Client: How does a small binder grip a surface where positively charged arginines and lysines sit among exposed hydrophobic side chains? My target is RNA 2',3'-cyclic phosphodiesterase from Archaeoglobus fulgidus.

Target sequence: MRLFVAVDVDDSIREKVKPILKELSGVSGVKAVEPENLHITLLFLGEVGEEKLARIEERLSEVTFQPFKISFEGVGAFPNPGSPRVVWIGVKEEGELTRLANSVYEKLKKLGFRRDKDFKAHLTVGRVKRKNPEVADIVRKYSSESFGEMEVRDFRLKQSILTPKGPIYKDLRVFE

Starting minibinder: MFKLTPEDEAEALRVFEERKEEMPGLTFEDVYRAFVKSGQSVEHFENFLFDYYDEQAEGGQLFN

Predicted structure:
């Protein structure tokens, strides 16, 4: 199973993001994220045997946090707007989301899961399959746009299933 | 579910080699093993390759 841990966006953020998703879907060579797939990844686990699922869920249930607010602002691209692979919305927070991601990592690190870099909060909205200079124009157009704020109340263990039409994500468990 | 042939693997390898500089650290062995498990026919390999890499790279947090 391909597993990851994430925070979903709420309906208000999903509605505010839909216009940029529609704009990205009109750009040749760009695949916009489906609105139902919008999330902030806390940790990718990669390919995991089903026998490990119960231990993963047990460790994740030990993570505690109080609800906190995050805001969505600005658009950028990885590795850069001139040669983009991933188009993202910036996530602003006062450290609570980073602490949550680090808590998840510390619990799952004990099961042998690793990450290459420190957590950097972002909301992926599109993936570039072929170069198109319009991506830089979109990034510039939305560079200071606000997409609202939401409260983080839970995080989820998710399974990724890659299909010819893109990924399908399934919630395996919700943690509050 | 499609069974992939040696000819399919050669085509997938050609696609991988053409794009590998965009996907540092990814090996053909790892992605092709996952692609075989997906049950997809080889014409879907390029899309699978990018989605597979992007998931892992985002999990490694591609931002500086």
């Amino acid at each position: 199973m391909r597993l990851f841990v994430a925070v979903d966006v709420d309906d208000s953020i999903r509605e505010k993001v839909k216009p940029i998703l529609k704009e990205l879907s009109g750009v040749s060579g760009v695949k916009a994220v489906e609105p139902e797939n919008l999330h902030i990844t806390l940790l990718f686990l990669g390919e995991v045997g089903e026998e490990k699922l119960a231990r993963i869920e047990e460790r994740l249930s030990e993570v505690t946090f109080q609800p906190f607010k995050i805001s969505f602002e600005g658009v950028g691209a990885f590795p850069n707007p001139g040669s983009p692979r991933v188009v993202w919305i910036g996530v602003k927070e006062e450290g609570e989301l980073t602490r949550l991601a680090n808590s998840v990592y510390e619990k799952l690190k004990k099961l042998g899961f690793r990450r290459d870099k420190d957590f950097k909060a972002h909301l992926t909205v599109g993936r570039v399959k072929r170069k198109n200079p319009e991506v830089a124009d979109i990034v510039r157009k939305y560079s200071s746009e606000s997409f609202g704020e939401m409260e983080v109340r839970d995080f989820r263990l998710k399974q990724s299933i890659l299909t010819p039409k893109g990924p399908i994500y399934k919630d395996l468990r919700v943690f509050e | 579910m499609f069974k992939l042939t040696p000819e399919d693997e050669a085509e997938a390898l050609r696609v991988f080699e053409e794009r590998k500089e965009e996907m540092p650290g990814l090996t053909f062995e790892d992605v092709y093993r996952a692609f075989v498990k997906s049950g997809q026919s080889v014409e879907h390999f390029e899309n699978f390759l990018f989605d597979y890499y992007d998931e892992q790279a985002e999990g490694g947090q591609l931002f500086n």

Consultant: It has to reconcile charge pairing with nonpolar contact. All structures and outcomes here come from computation, not from experiments. Each design is compared with the reference, the best binder so far, and its edits carry forward only if it takes over that role.

Client: What does Q56Y+F63V do to the starting binder?

Consultant: The model rates it less likely to bind. Phe63, in the binder's tail, lies against target Phe78, Trp88, Lys120 and His122, whereas valine finds no lasting partner. Position 56, in helix 3, only grazes the target either way. Lost tail packing is a plausible cause, though the edits are not separated.

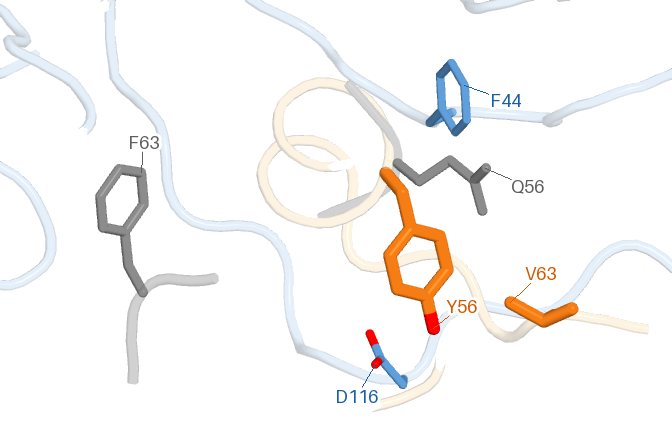
F63V and Q56Y near target Phe44 and Asp116, with the old binder overlaid on the new pose, old side chains gray, new ones orange and target residues blue. Throughout, dashed lines are the polar contacts of just the one model drawn; the description keeps to bonds found in a majority of the models.

Client: And Q40L+F50Y+D54F?

Consultant: This design is more likely to bind, by the model, and becomes the reference. In helix 3, Phe54 trades aspartate's salt bridges for packing against target Arg85, Val86 and Arg127; arginine offers a ring both a flat face and a hydrocarbon stem. Tyr50 stays against target Lys129, while loop residue Leu40 keeps target Pro164 but loses a hydrogen bond. No edit earns the credit alone.

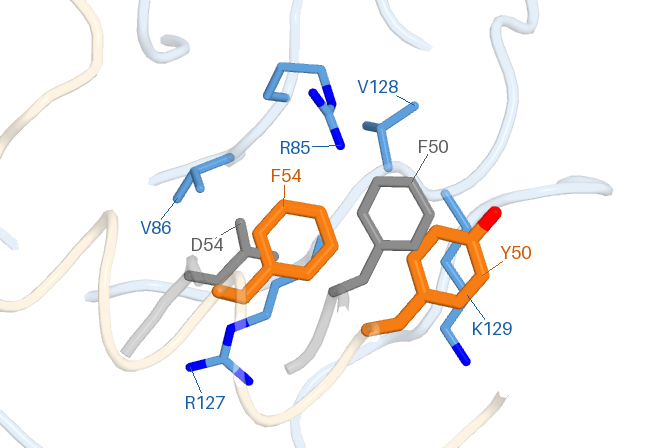
D54F and F50Y with target Arg85, Val86, Arg127 and Lys129.

Client: What about F54W+E55F+E58V?

Consultant: Binding is predicted to be far less likely. No reliable pose emerges, so new contacts are unknown. The edits remove the salt bridges from binder Glu55 to target Arg2 and from binder Glu58 to target Arg127, which may leave helix 3 unanchored.

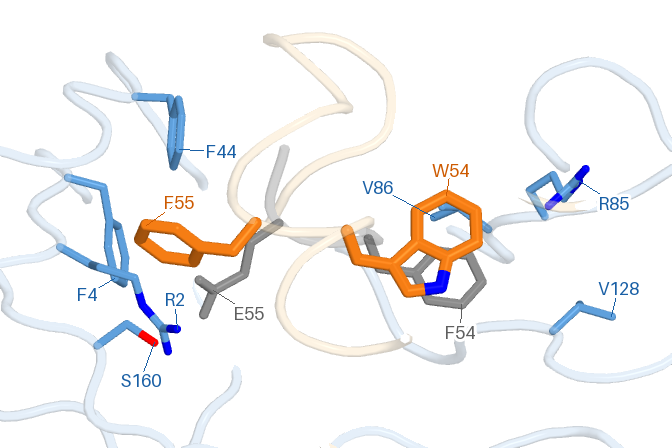
E55F and F54W with target Arg2, Phe44, Arg85 and Ser160.

Client: How does L62Y+F63L fare?

Consultant: It is about as likely to bind, by the model. Tyr62 gains a hydrogen bond to target Asp116 where leucine had no regular partner. Leu63 keeps target Phe78 and Val86 while releasing Pro79 and Arg85, suggesting that a sizeable aliphatic group can replace the ring.

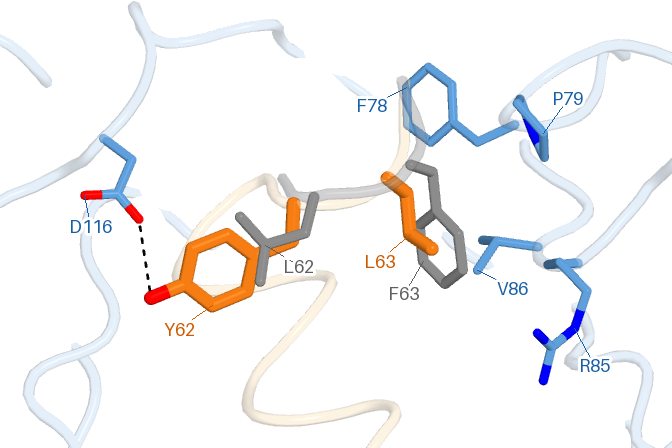
F63L and L62Y with target Phe78, Val86 and Asp116.

Client: What happens with F54E+Q61D+F63D?

Consultant: The model makes binding far less likely. Glu54 pairs with target Arg85 and Asp63 with target Lys120, but both rings' hydrophobic packing is gone, and Asp61 sits near the target's like-charged Asp116. New salt bridges apparently cannot cover those costs.

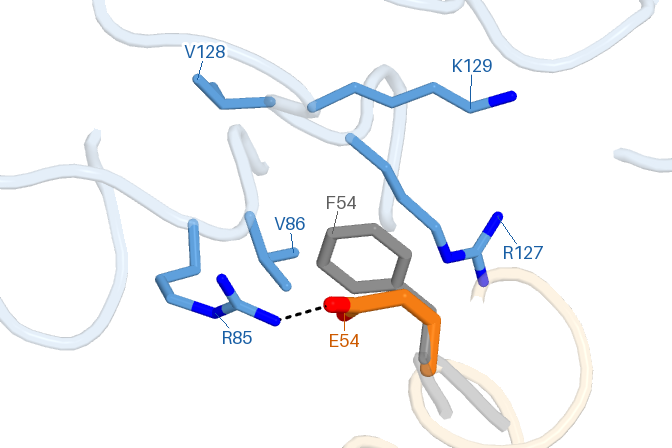
F54E with target Arg85, Val86 and Arg127.

Client: And L40K+E55T+L62R?

Consultant: It is far less likely to bind, by the model, which cannot place it with confidence. In the reference, Leu40 meets target Pro164, Leu62 is mostly free, and Glu55 engages target Arg2, Phe44 and Ser160. Threonine lacks glutamate's charge and reach, making it a suspect.

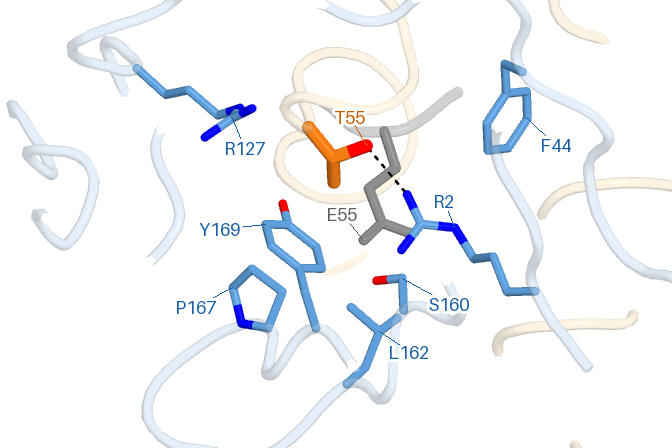
E55T with target Arg2, Phe44 and Ser160.

Client: What does T27S+Y50D+G60N give?

Consultant: A new reference, predicted to be slightly more likely to bind. Asp50 rests against target Lys129 as tyrosine did, loop position 27 stays off the interface, and position 60 remains marginal. The gain may be indirect: binder Asp51 now pairs with that lysine, and binder Tyr52 hydrogen-bonds to target Arg2.

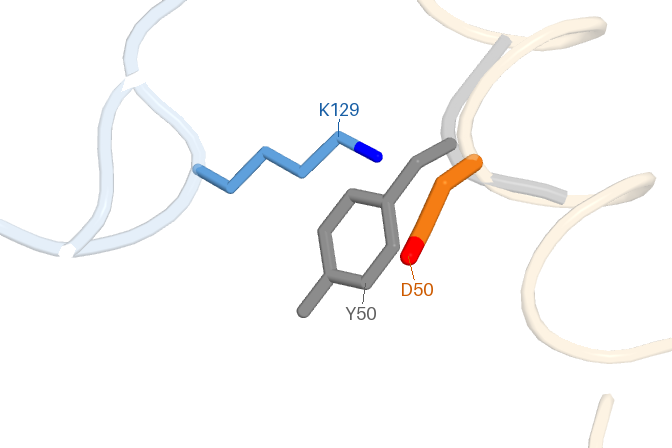
Y50D with target Lys129.

Client: How about D50F+F54N+Q61R?

Consultant: The modelled likelihood of binding hardly moves. Asn54 keeps only target Arg127, but Phe50 spreads from target Lys129 onto Lys31, Arg127 and Val128, so one ring may compensate for the other. In the tail, Arg61 adds packing on target Lys120 while bringing like charges together.

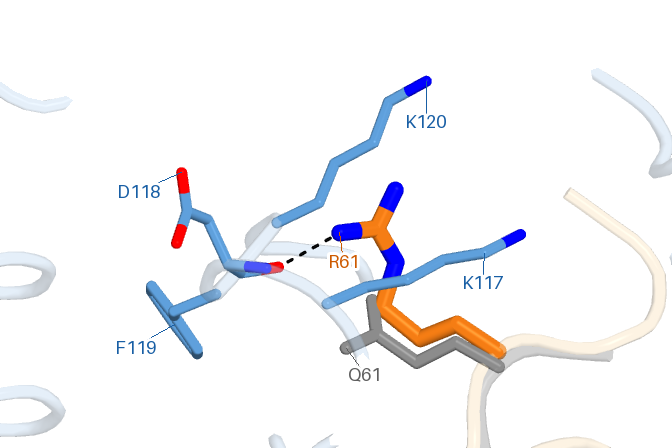
Q61R with target Lys117, Asp118 and Lys120.

Client: And L40Q+F54D+N60G?

Consultant: Less likely to bind, says the model. Gln40 regains its hydrogen bond to the backbone of target Leu162, and Gly60 stays peripheral. Asp54 swaps packing on target Arg85 and Lys129 for salt bridges, and binder Glu58 loses packing too. Exposed charge pairs compete with water, so they may be poor compensation.

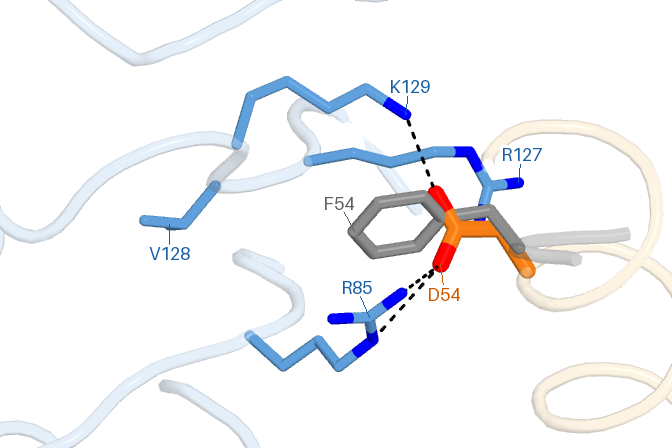
F54D with target Arg85, Arg127 and Lys129.

Client: What comes of M23Y+L40M+N60G?

Consultant: Binding becomes less likely in the prediction. Position 23 stays clear of the target, Met40 adds target Thr163 to Pro164, and position 60 still only skims the surface. These contacts don't explain the drop, though hydrogen bonds to target Arg2 and Lys117 disappear elsewhere.

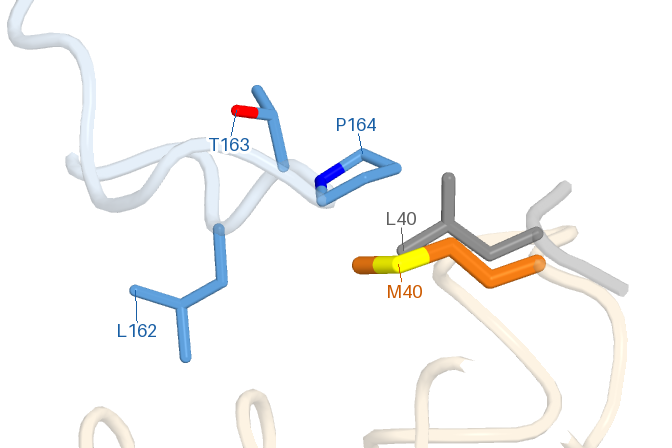
L40M with target Leu162, Thr163 and Pro164.

Client: And L40M+F54L?

Consultant: By the model, this design is less likely to bind. Leu54 holds target Arg127 and Lys129 but lets go of Arg85, while Met40 again reaches target Thr163. Both designs containing Met40 fall behind, so the missing ring need not be responsible.

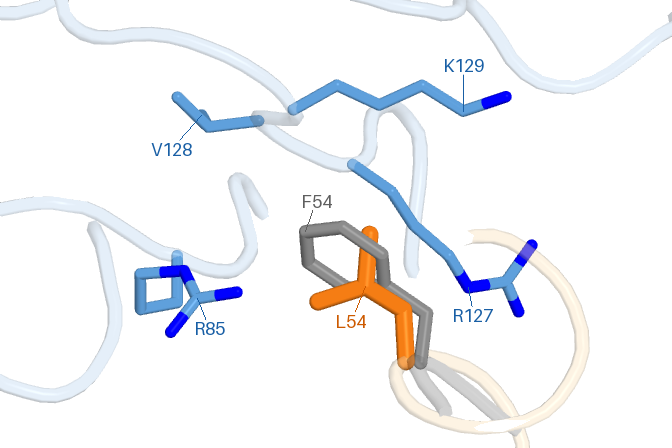
F54L with target Arg85, Arg127 and Lys129.

Client: What about L40Q+Q61R?

Consultant: The model finds binding about equally likely. Gln40 adds a hydrogen bond to the target's Leu162 backbone. Arg61, like glutamine, bonds to target Lys117 and Asp118, and its extra packing on target Lys120 may be offset by repulsion.

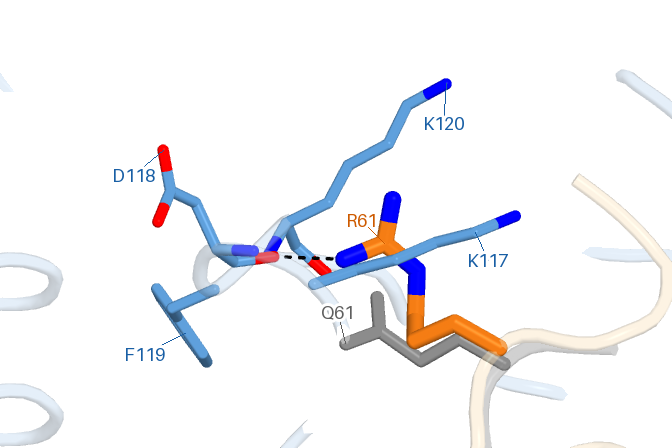
Q61R with target Lys117, Asp118, Phe119 and Lys120.

Client: How does Q56E+N60R turn out?

Consultant: It is slightly more likely to bind, by the model, and takes over as the reference. In helix 3, Glu56 turns glutamine's hydrogen bond with target Arg2 into a salt bridge and leans on target Phe44. Arg60, like asparagine, makes little contact, so Glu56 seems the likelier contributor, although it is not tested alone.

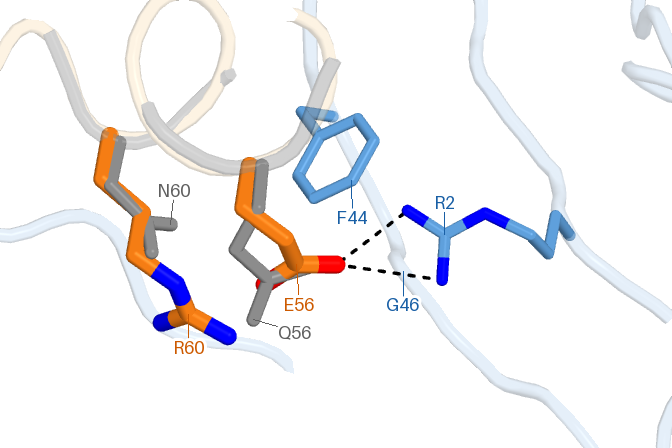
Q56E and N60R with target Arg2, Phe44 and Gly46.

Client: And E21A+Q61G?

Consultant: Predicted binding is essentially unchanged. Position 21, in helix 1, has no stable contact before or after. Gly61 gives up hydrogen bonds to target Lys117 and Asp118, which suggests that these tail contacts are worth little.

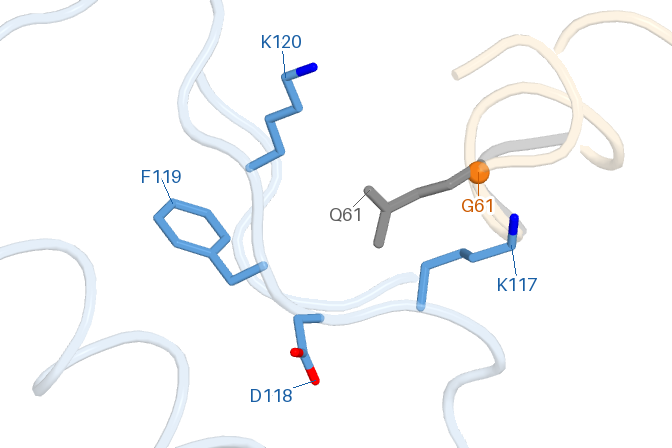
Q61G with target Lys117 and Asp118.

Client: What does H44Y+D51M+F63E do?

Consultant: It leaves the design far less likely to bind, by the model. Binder Tyr44 still meets target Pro164. Met51 adds target Pro167 but forfeits the salt bridge to Lys129, and Glu63 leaves target Arg85 and Val86 while placing a charge against Phe78. Either chemical mismatch could matter.

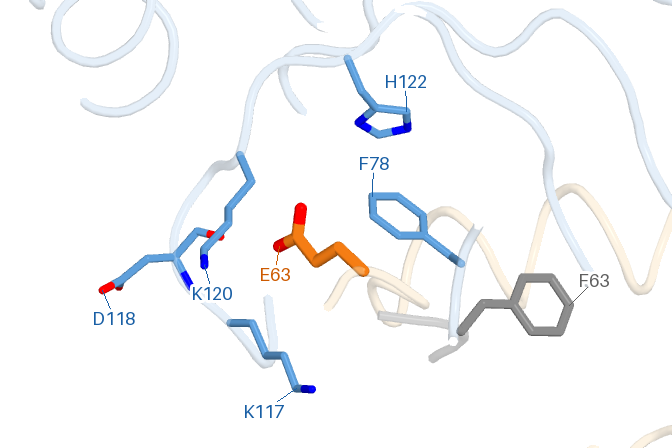
F63E with target Phe78, Lys120 and His122, the old binder overlaid on the new pose.

Client: And E55D+E56D+G59A?

Consultant: Binding is computed to be far less likely. Asp55 keeps target Arg2 and Ser160 and even adds a salt bridge to Arg127, while Ala59 settles against target Phe44. Asp56, however, loses its bridge to Arg2, and binder Tyr52 loses contacts too. The acids keep their charge, so their length may be what counts.

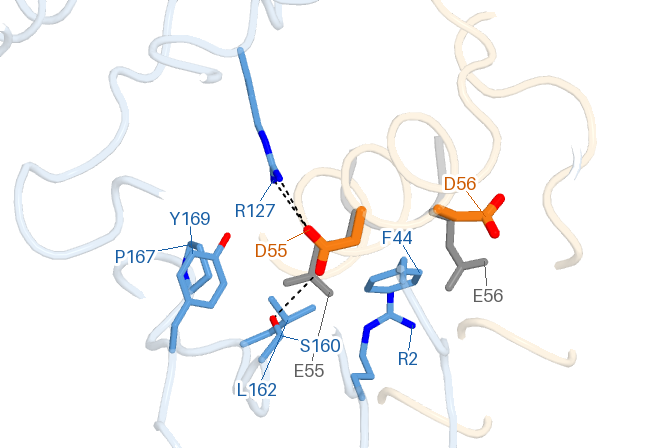
E55D and E56D with target Arg2, Phe44, Arg127 and Ser160.

Client: How about H44E+E58I+F63L?

Consultant: The model rates it about as likely to bind as the reference. Binder Glu44 stays on target Pro164, and Leu63 retains only target Arg85. Ile58 drops glutamate's polar bonds to target Thr124 and Arg127 but still presses on Val86 and Arg127, so packing may suffice there.

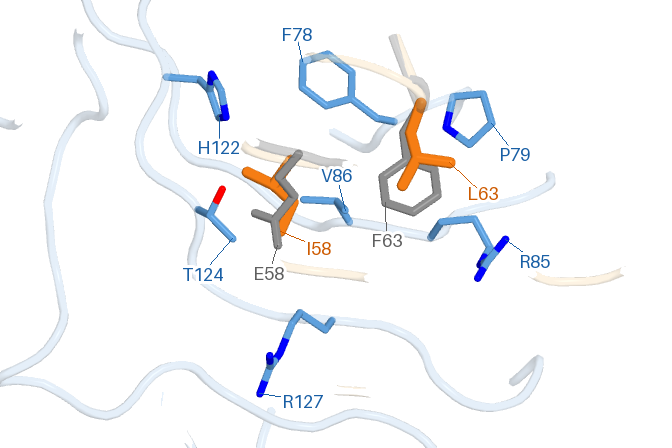
E58I and F63L with target Arg85, Val86, Thr124 and Arg127.

Client: What happens with H44M+D50E?

Consultant: Binding is neither more nor less likely, by the model. The longer Glu50 forms a salt bridge with target Lys129, while binder Met44 nearly loses target Pro164. The effects may cancel, or both may be small.

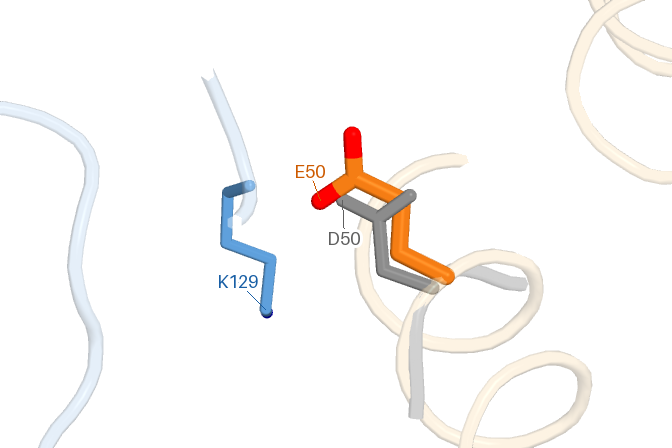
D50E with target Lys129.

Client: And L40Q+E43K+F54S?

Consultant: The predicted chance of binding stays about level. Ser54 surrenders most of the ring's contact with target Arg85, Val86, Arg127 and Lys129, and position 43 remains unengaged. Gln40's hydrogen bond to target Leu162 and a salt bridge from binder Asp51 to target Lys31 may compensate. The ring appears dispensable in this setting.

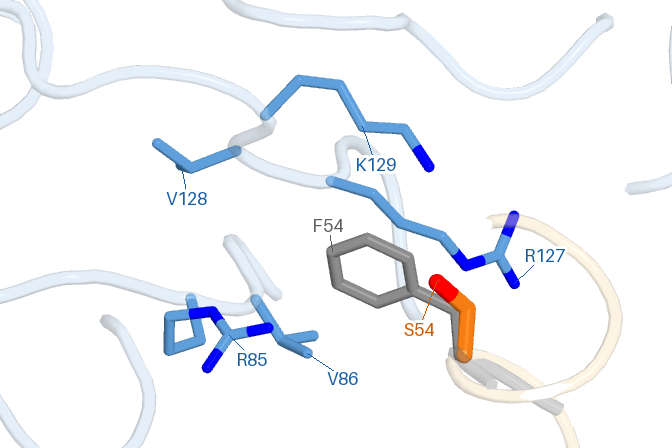
F54S with target Arg85, Val86, Arg127 and Lys129.

Client: Which design is best overall?

Consultant: The reference established by Q56E+N60R, which the model finds far more likely to bind than the start. Its net edits are T27S+Q40L+F50D+D54F+Q56E+G60R, and its interface is predicted with confidence.

Final sequence: MFKLTPEDEAEALRVFEERKEEMPGLSFEDVYRAFVKSGLSVEHFENFLDDYYFEEAEGRQLFN

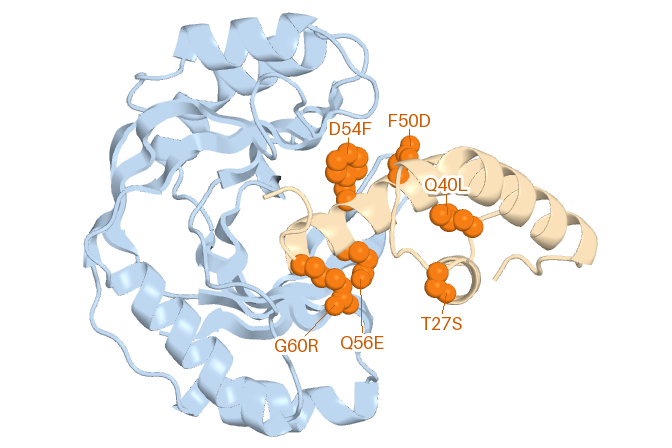
The whole final complex, with the target pale blue, the binder pale orange and side chains that differ from the start as orange spheres.

Client: So what does this target want from a binder?

Consultant: The predictions favor an acidic helix 3 supported by hydrophobic packing, though grouped edits make each position's role an inference. Binder Glu55, Glu56 and Tyr52 converge on target Arg2, binder Asp51 pairs with target Lys129, and binder Phe48 and Tyr52 cover target Leu162. Binder Phe54 and Glu58 lie over target Val86 and Arg127, although serine or asparagine at 54 and isoleucine at 58 hold level in some combinations. Tail position 63 favors phenylalanine or leucine near target Phe78 and Arg85, while binder positions 50 and 61 accept variety, and 40 takes leucine or glutamine.

The predictions argue against replacing binder Glu55, shortening the glutamates at 55 and 56, putting an acid at 54 or 63, or using valine at 63 or methionine at 40. Even on this basic surface, negative charge seems to help where it reaches its partner without displacing hydrophobic contact.